# Refining a nanobody against the UPF0235 protein BWX44_01260

The target is BWX44_01260, a UPF0235 protein from Spirochaetota. The sequence used may be a single domain of it.

Target sequence: MRTPSARLLEHLDILKPALHEEKEGIVLDVYVIPRAPYDSVEGLRDGRILLRVKAAPEKGKANEAVLDLIADYFDIASSNLRILRGHSSKRKSILLQSFRENR

The binder is a 121-residue nanobody, numbered sequentially rather than by an antibody scheme.

Starting sequence: QVQLQESGGGLVQPGGSLRLSCAASGRTSSNNTMSWFRQAPGKEREFVAVASSGGDLIFYADSVQGRFTVSRDDAKNTVYLQMNSLKPEDTAVYYCAIYDPISLFTTLSYWGQGTQVTVSS

Backbone model:
């Protein structure tokens, strides 16, 4: 396992209902509300982090916005993120691949 | 408010073992995360290991995976680091940290004073 980001370490315990380890790395479960007035990380509900994104739900746009929002929240490069499951669903599983802390 | 006390450091030969302990005193939430960092002379502080409350999630740096084991005794607010198969590159001051999240955006962090580990023949 490469070094987790400082923001992941700092919030690990509060986020752990939505976090789990798979063979490829740490996985974060989210629920996405598209077409929102603003992008935000809203909280934890039913084992998923609630995300609002301004982007439309059309394929690709909401998914790009979700990855950007998570990258910003964890202060990591978006190249260390990809959607494992739920590309066409509001319920998505995001792989947080191994990464080095930049700060 | 929260004080951390590391112990268990010392001088050991390559291939040896040490067990570090870090006890937290003062008020913390039950949701805290405890971790180990280390800093060798002339280098930046680096992550070693982390354990969430209850030990539900545990991660290690690649350089220590398979050699070090982190564990917690939550009743004592204490984290341990069992270090086996020690190498000269493990020589560093080892710091304990506790992260006490108040929200998704705000976390209080507390750091110990560090304990020296020296691996030398």
């Amino acid at each position: 396992m490469r070094t987790p980001s400082a923001r992941l370490l700092e919030h690990l315990d509060i986020l752990k209902p939505a976090l789990h380890e798979e063979k490829e790395g740490i996985v974060l479960d989210v629920y996405v509300i598209p077409r929102a007035p603003y992008d935000s990380v809203e909280g934890l509900r039913d084992g998923r982090i609630l995300l609002r994104v301004k982007a439309a739900p059309e394929k690709g746009k909401a998914n790009e916005a979700v990855l950007d929002l998570i990258a910003d929240y964890f202060d990591i490069a978006s190249s260390n993120l990809r959607i494992l499951r739920g590309h066409s669903s509001k319920r998505k599983s995001i792989l947080l691949q191994s990464f080095r802390e930049n700060r | 408010q929260v004080q951390l006390q590391e112990s268990g450091g010392g001088l050991v030969q390559p291939g040896g073992s040490l067990r570090l302990s870090c006890a937290a005193s003062g008020r913390t939430s039950s949701n805290n995360t405890m971790s180990w960092f280390r800093q060798a002379p002339g280098k930046e502080r680096e992550f070693v290991a982390v354990a969430s409350s209850g030990g539900d999630l545990i991660f290690y740096a690649d350089s220590v995976q398979g050699r070090f084991t982190v564990s917690r005794d939550d009743a004592k607010n204490t984290v341990y680091l069992q270090m086996n198969s020690l190498k000269p590159e493990d020589t560093a001051v080892y710091y304990c940290a506790i992260y006490d999240p108040i929200s998704l955006f705000t976390t209080l962090s507390y750091w110990g004073q560090g304990t020296q580990v020296t691996v030398s023949s």

The site centres on a helical stretch of the target, where hydrophobic L9, L12, I14 and L15 lie among polar or charged E10, H11, D13 and K16. The target's N-terminus, nearby strands and Y73 complete the surface.

All structures and binding outcomes here are computed, not measured. Each design is made from the running best, initially the starting sequence, and compared with it.

## Design 1: T33V+V50I

Does T33V+V50I favour or disfavour binding to the target?

Result: It is predicted to disfavour binding. In the starting binder, T33 in CDR1 rests against target L12 and hydrogen-bonds to the backbone of target D13, while V50 in CDR2 contacts target L9 and L12. The mutations remove a hydroxyl and add bulk around this patch. Either could be responsible, and the variant cannot be placed reliably on the target.

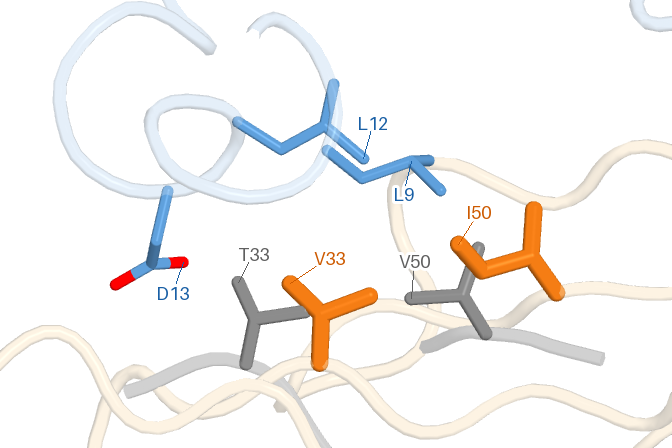
T33V+V50I near target L9, L12 and D13, with old side chains gray, new ones orange and target residues blue. Each close-up shows one of several predicted models, with close polar atoms joined by dashes; the discussion ignores those that don't recur across predictions.

## Design 2: T33M+D56E

With T33M+D56E in the binder, would the complex be more or less stable?

Result: Less stable, the model predicts. Methionine puts a longer side chain beside target L12, and glutamate lengthens the CDR2 residue that forms a salt bridge with target K16. Crowding or a poorly positioned charge is plausible, but the modelled complex is too uncertain to tell.

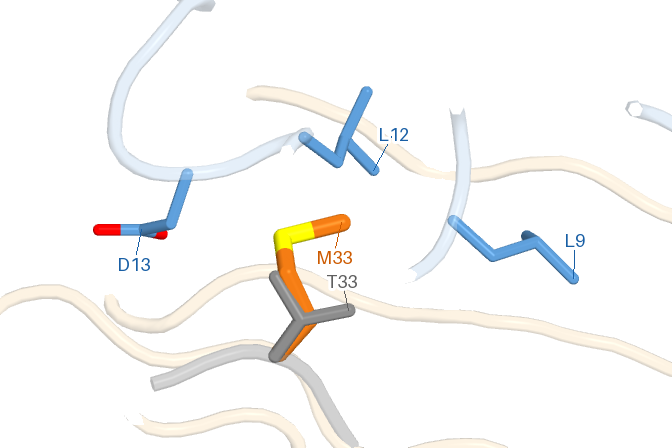
T33M laid onto the earlier design's pose, beside target L9, L12 and D13.

## Design 3: L57Y

Does L57Y make this a better or a worse binder?

Result: A worse binder, by prediction. L57 in CDR2 nestles against target L12, K16 and L19. A larger, more rigid tyrosine may suit that space less well than leucine, although its own contacts cannot be established.

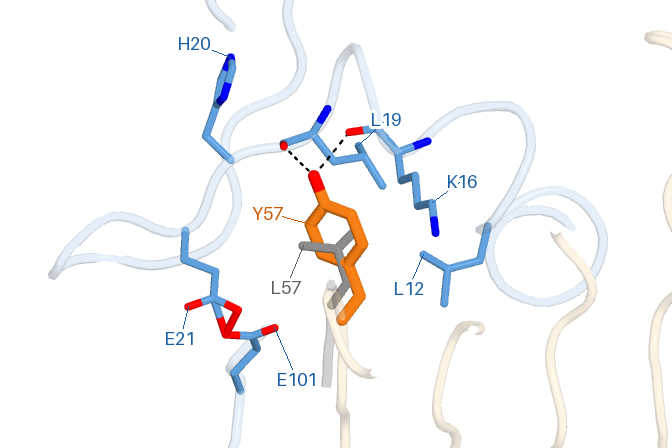
L57Y with target residues including L12, K16, L19 and E21.

## Design 4: V50T+S103F

Is V50T+S103F bad news for binding?

Result: Yes, the prediction is unfavourable. Threonine resembles valine in shape but brings a hydroxyl to hydrophobic target L9 and L12. Phenylalanine adds a large ring in CDR3, where S103 only grazes target H11 and I14. No dependable pose emerges, and the two effects cannot be separated.

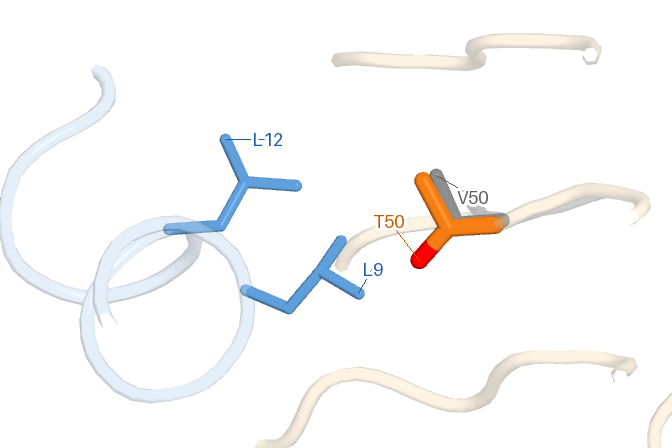
V50T beside target L9 and L12.

## Design 5: I58Y

What would you expect from applying I58Y to the binder?

Result: Expect weaker binding, probably. I58 in CDR2 makes only marginal contact with target E21, and the tyrosine variant has no trustworthy placement. The contacts do not explain this loss.

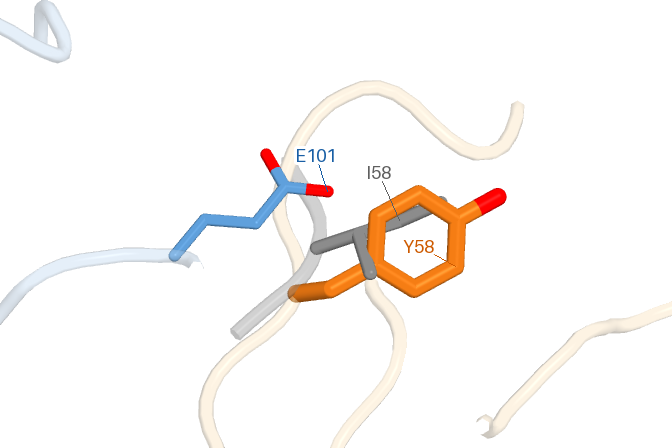
I58Y with target E101.

## Design 6: L104A

After L104A, does the binder attach better than before?

Result: No, it is predicted to attach less well. L104 in CDR3 lies against target I14, L15 and G43, while its backbone hydrogen-bonds to target H11 and Y73. Alanine could keep those bonds but would fill much less space. Lost hydrophobic packing is the likely cause, though the new arrangement is uncertain.

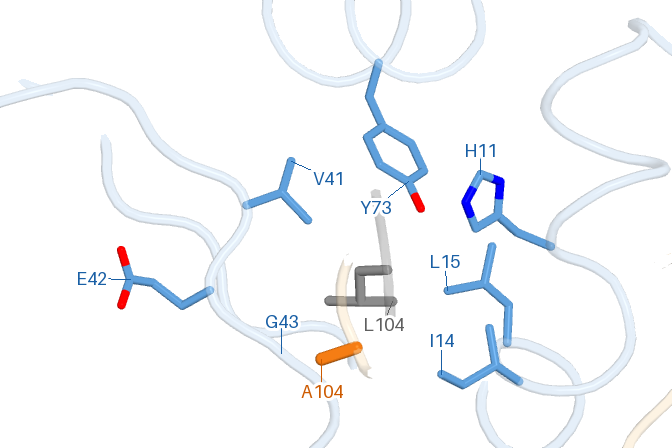
L104A laid onto the earlier design's pose, with target residues including H11, I14, L15, G43 and Y73.

## Design 7: P101A+F105H

Is binding favoured or disfavoured by P101A+F105H?

Result: Binding is favoured in the model, and this becomes the running best. Both positions are in CDR3. A101 keeps proline's contact with target I14. H105 still lies against target Y73, as phenylalanine does, and adds a hydrogen bond to the backbone of target V41.

In CDR1, the backbone of N32 gains a hydrogen bond to target D13, while T33 trades its bond to that residue for packing. Histidine's ability to combine ring contact with hydrogen bonding may explain the gain, but neither mutation is tested alone.

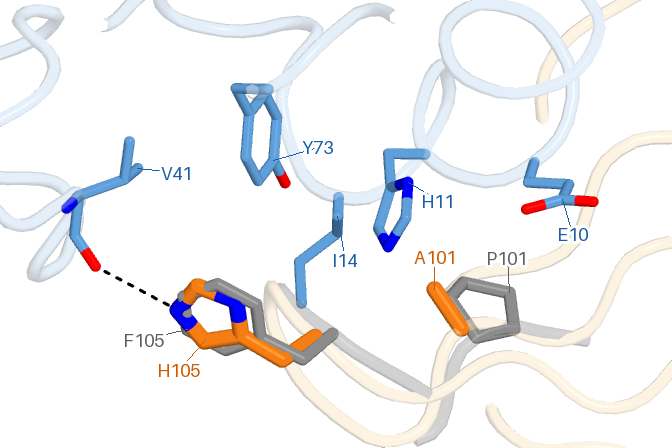
P101A+F105H with target E10, H11, I14, V41 and Y73.

## Design 8: T33F+L57Y

Would T33F+L57Y leave the complex more or less stable?

Result: Far less stable, according to the prediction. Binder T33 sits against target L12 and D13, and binder L57 against target L12, K16 and L19. Aromatic rings at both positions may overcrowd the helix, though there is no reliable pose to confirm it. L57Y is already unfavourable alone in an earlier background, so T33F cannot take all the blame.

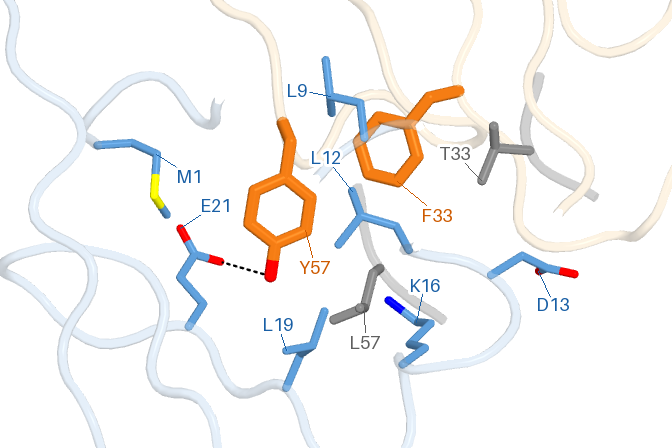
T33F+L57Y with target residues including L9, L12, D13, K16 and L19.

## Design 9: N31K

Is the nanobody a better or a worse binder with N31K?

Result: Neither; predicted binding stays comparable. In the running best, N31 in CDR1 only brushes target D13, and lysine does the same, forming no salt bridge despite its opposite charge. Binder D56 gains some packing against target K16, but the mutation is not kept.

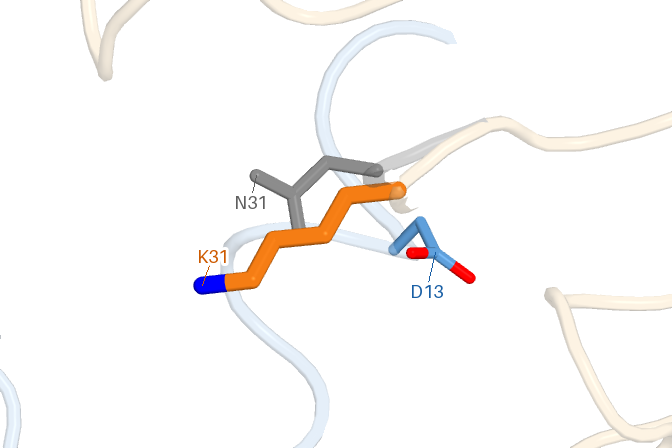
N31K near target D13.

## Design 10: T106I

Does T106I spell bad news for binding?

Result: No, the prediction is neither good nor bad. T106 in CDR3 skims target H11, and isoleucine makes no consistent contact, so its hydrophobic surface apparently goes unused. Binder D56 again settles against target K16, and the running best is unchanged.

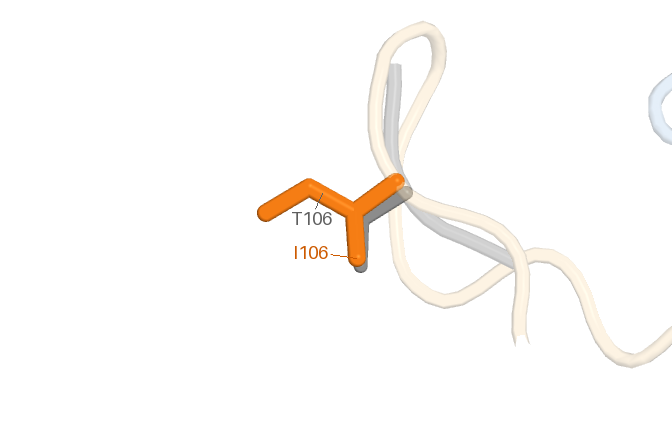
T106I, with no target residue close enough to be drawn.

## Design 11: A101G

What should we expect of A101G against this target?

Result: Weaker binding is expected. Binder A101 rests on target I14, whereas glycine scarcely reaches target E10 or I14. Binder H105 also loses its packing with target Y73, although binder N31 gains contact with target D13. Removing the methyl group probably costs a useful contact and may loosen CDR3.

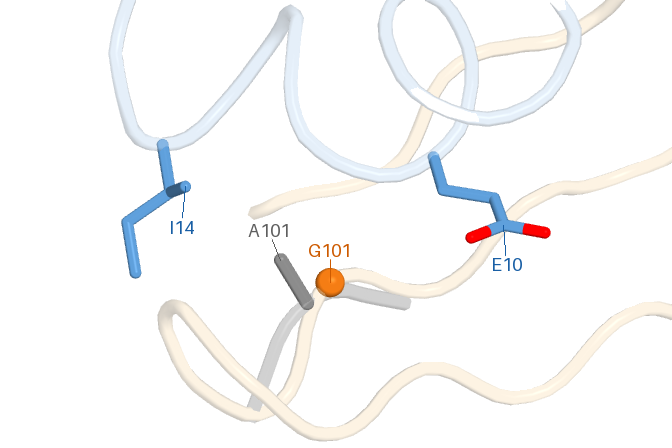
A101G beside target E10 and I14.

## Design 12: V50L

Does the binder hold the target better after V50L?

Result: No, it holds less well in the model. Binder V50 fits against target L9 and L12, but the larger leucine makes only glancing contact with them and with target P4. Binder N32 loses its hydrogen bond to target D13, and binder T33 its packing with target L12 and D13. Hydrophobicity alone seems insufficient here: the shape must also let CDR1 sit close.

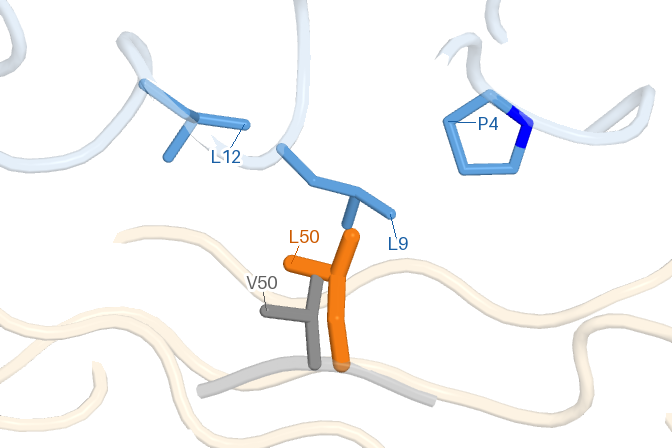
V50L with target P4, L9 and L12.

## Design 13: T33V+L104M

Does T33V+L104M work for or against binding?

Result: It is predicted to do neither, and is not carried forward. Binder V33 keeps threonine's contacts with target L12 and D13. Binder M104 preserves leucine's backbone hydrogen bonds and its packing with target L15 and G43, and extends to target E42 and Y73.

Binder S52 also meets target L12, and the backbone of binder S103 bonds to target H11. The pair looks tolerated, but extra contacts need not mean stronger predicted binding.

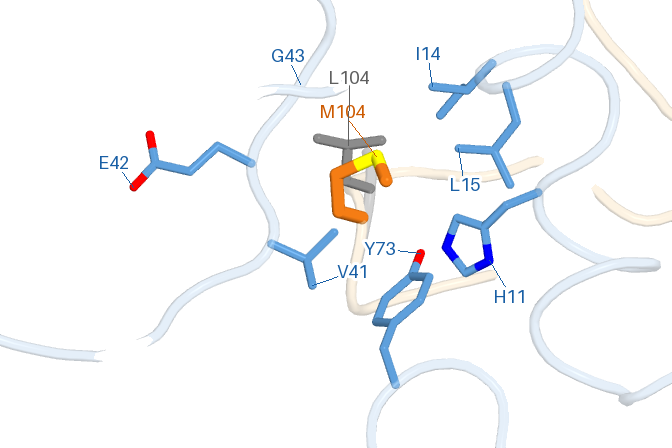
L104M with target residues including H11, L15, E42, G43 and Y73.

## Design 14: S52D+D56E

If S52D+D56E goes into the binder, does the complex gain or lose stability?

Result: It loses predicted stability. S52 in CDR2 lightly touches target D13 and K16. Aspartate there forms a salt bridge with K16 but also places a negative charge near D13. Meanwhile, binder E56 loses the bridge that D56 makes to target K16.

Packing also disappears between binder V50, F59 and H105 and target L12, M1 and Y73, respectively. The pair seems to relocate a salt bridge at the price of repulsion and a poorer fit.

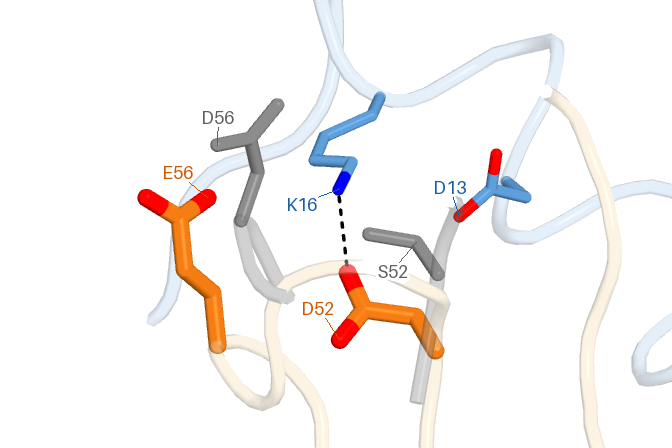
S52D+D56E beside target D13 and K16.

## Design 15: T107A

Does T107A yield a better or a worse binder?

Result: A better binder, as modelled, and the mutation joins the running best. T107 in CDR3 contacts target E10 and hydrogen-bonds to its backbone and to target H11. Alanine keeps only the packing with E10, and binder H105 loses its packing with target Y73. These losses do not explain the gain; perhaps threonine's bonds fail to repay the cost of taking its hydroxyl out of water.

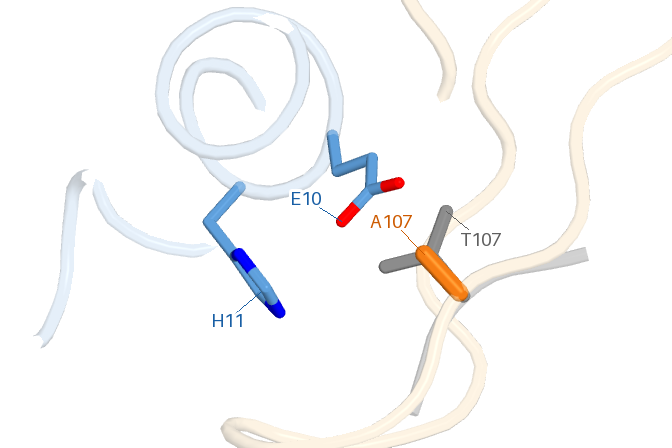
T107A with target E10 and H11.

## Design 16: L104S

Would L104S be bad news for the interaction?

Result: Yes, predicted binding is weaker. Serine retains the backbone hydrogen bonds to target H11 and Y73 but loses leucine's packing with target L15 and G43. Together with the alanine and methionine variants, this suggests that binder position 104 needs a sizeable hydrophobic side chain.

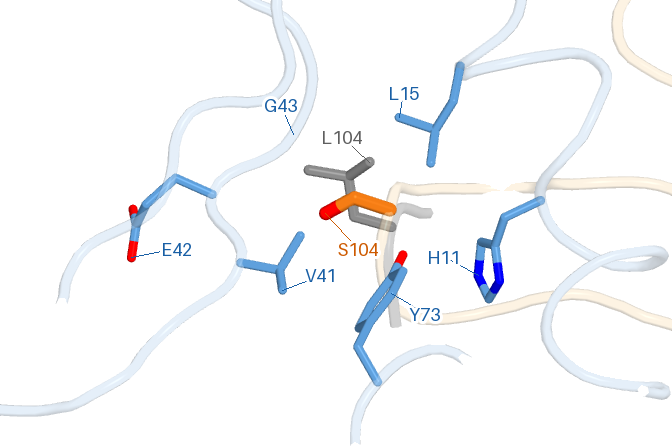
L104S with target residues including H11, L15, G43 and Y73.

## Design 17: S52T

What would you expect if S52T were introduced?

Result: Expect stronger binding, probably; this becomes the running best. Where binder S52 only grazes target D13 and K16, threonine sits against target L12 and D13, although binder L57 gives up its contact with L12. The added methyl group plausibly fills a small gap without introducing charge.

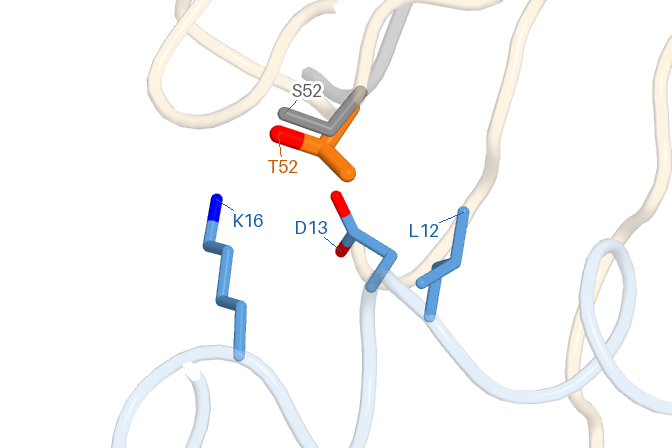
S52T beside target L12, D13 and K16.

## Design 18: Y99K+A107L

With Y99K+A107L, does the binder attach better than before?

Result: No, it is predicted to attach far less well. In CDR3, Y99 covers target L9 and E10, and A107 also meets E10. Lysine might attract that glutamate but sacrifices the aromatic surface, while leucine may crowd the space alanine occupies. The variant cannot be positioned with confidence, and each mutation's share is unknown.

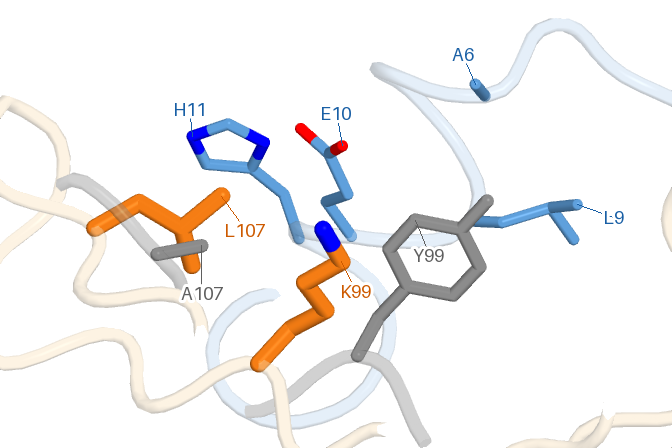
Y99K+A107L with target A6, L9, E10 and H11.

## The final design

The overall best is design 17, carrying S52T+P101A+F105H+T107A. Its predicted binding is far better than that of the starting sequence, and its interface is modelled with moderate confidence.

Final sequence: QVQLQESGGGLVQPGGSLRLSCAASGRTSSNNTMSWFRQAPGKEREFVAVATSGGDLIFYADSVQGRFTVSRDDAKNTVYLQMNSLKPEDTAVYYCAIYDAISLHTALSYWGQGTQVTVSS

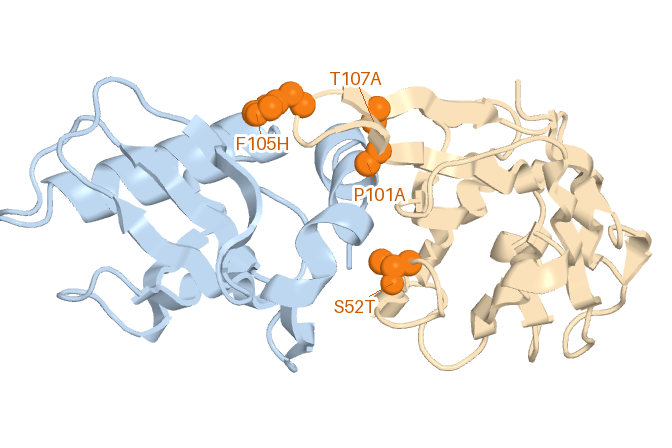
The final complex, with the target pale blue, the binder pale orange and the side chains of S52T+P101A+F105H+T107A as orange spheres.

## What does this target want from a binder?

The predictions favour closely fitted cover for target L9 and L12, supplied by binder F37, V50, T52, F59 and Y99. Compact, branched side chains do best among those tried at binder positions 50 and 52. Nearby, binder N32 and S53 hydrogen-bond to target D13, binder D56 pairs with target K16, and aliphatic binder L57 meets target K16 and L19. Framework residues F47, Y60 and D62 hold the target's N-terminal stretch, though no design tests them.

In CDR3, the predictions favour a substantial hydrophobic residue at 104, a small side chain rather than glycine at 101, and alanine at 107. Histidine at 105, favoured together with A101, bonds to the backbone of target V41 and lies against target Y73 in the final model.

They disfavour leucine at binder position 50, tyrosine at 57 or 58, and a short side chain at 104. On the less direct evidence of paired mutations, they also argue against bulk at 33, a negative charge at 52 beside target D13, lengthening binder D56, and replacing binder Y99 with lysine while enlarging A107.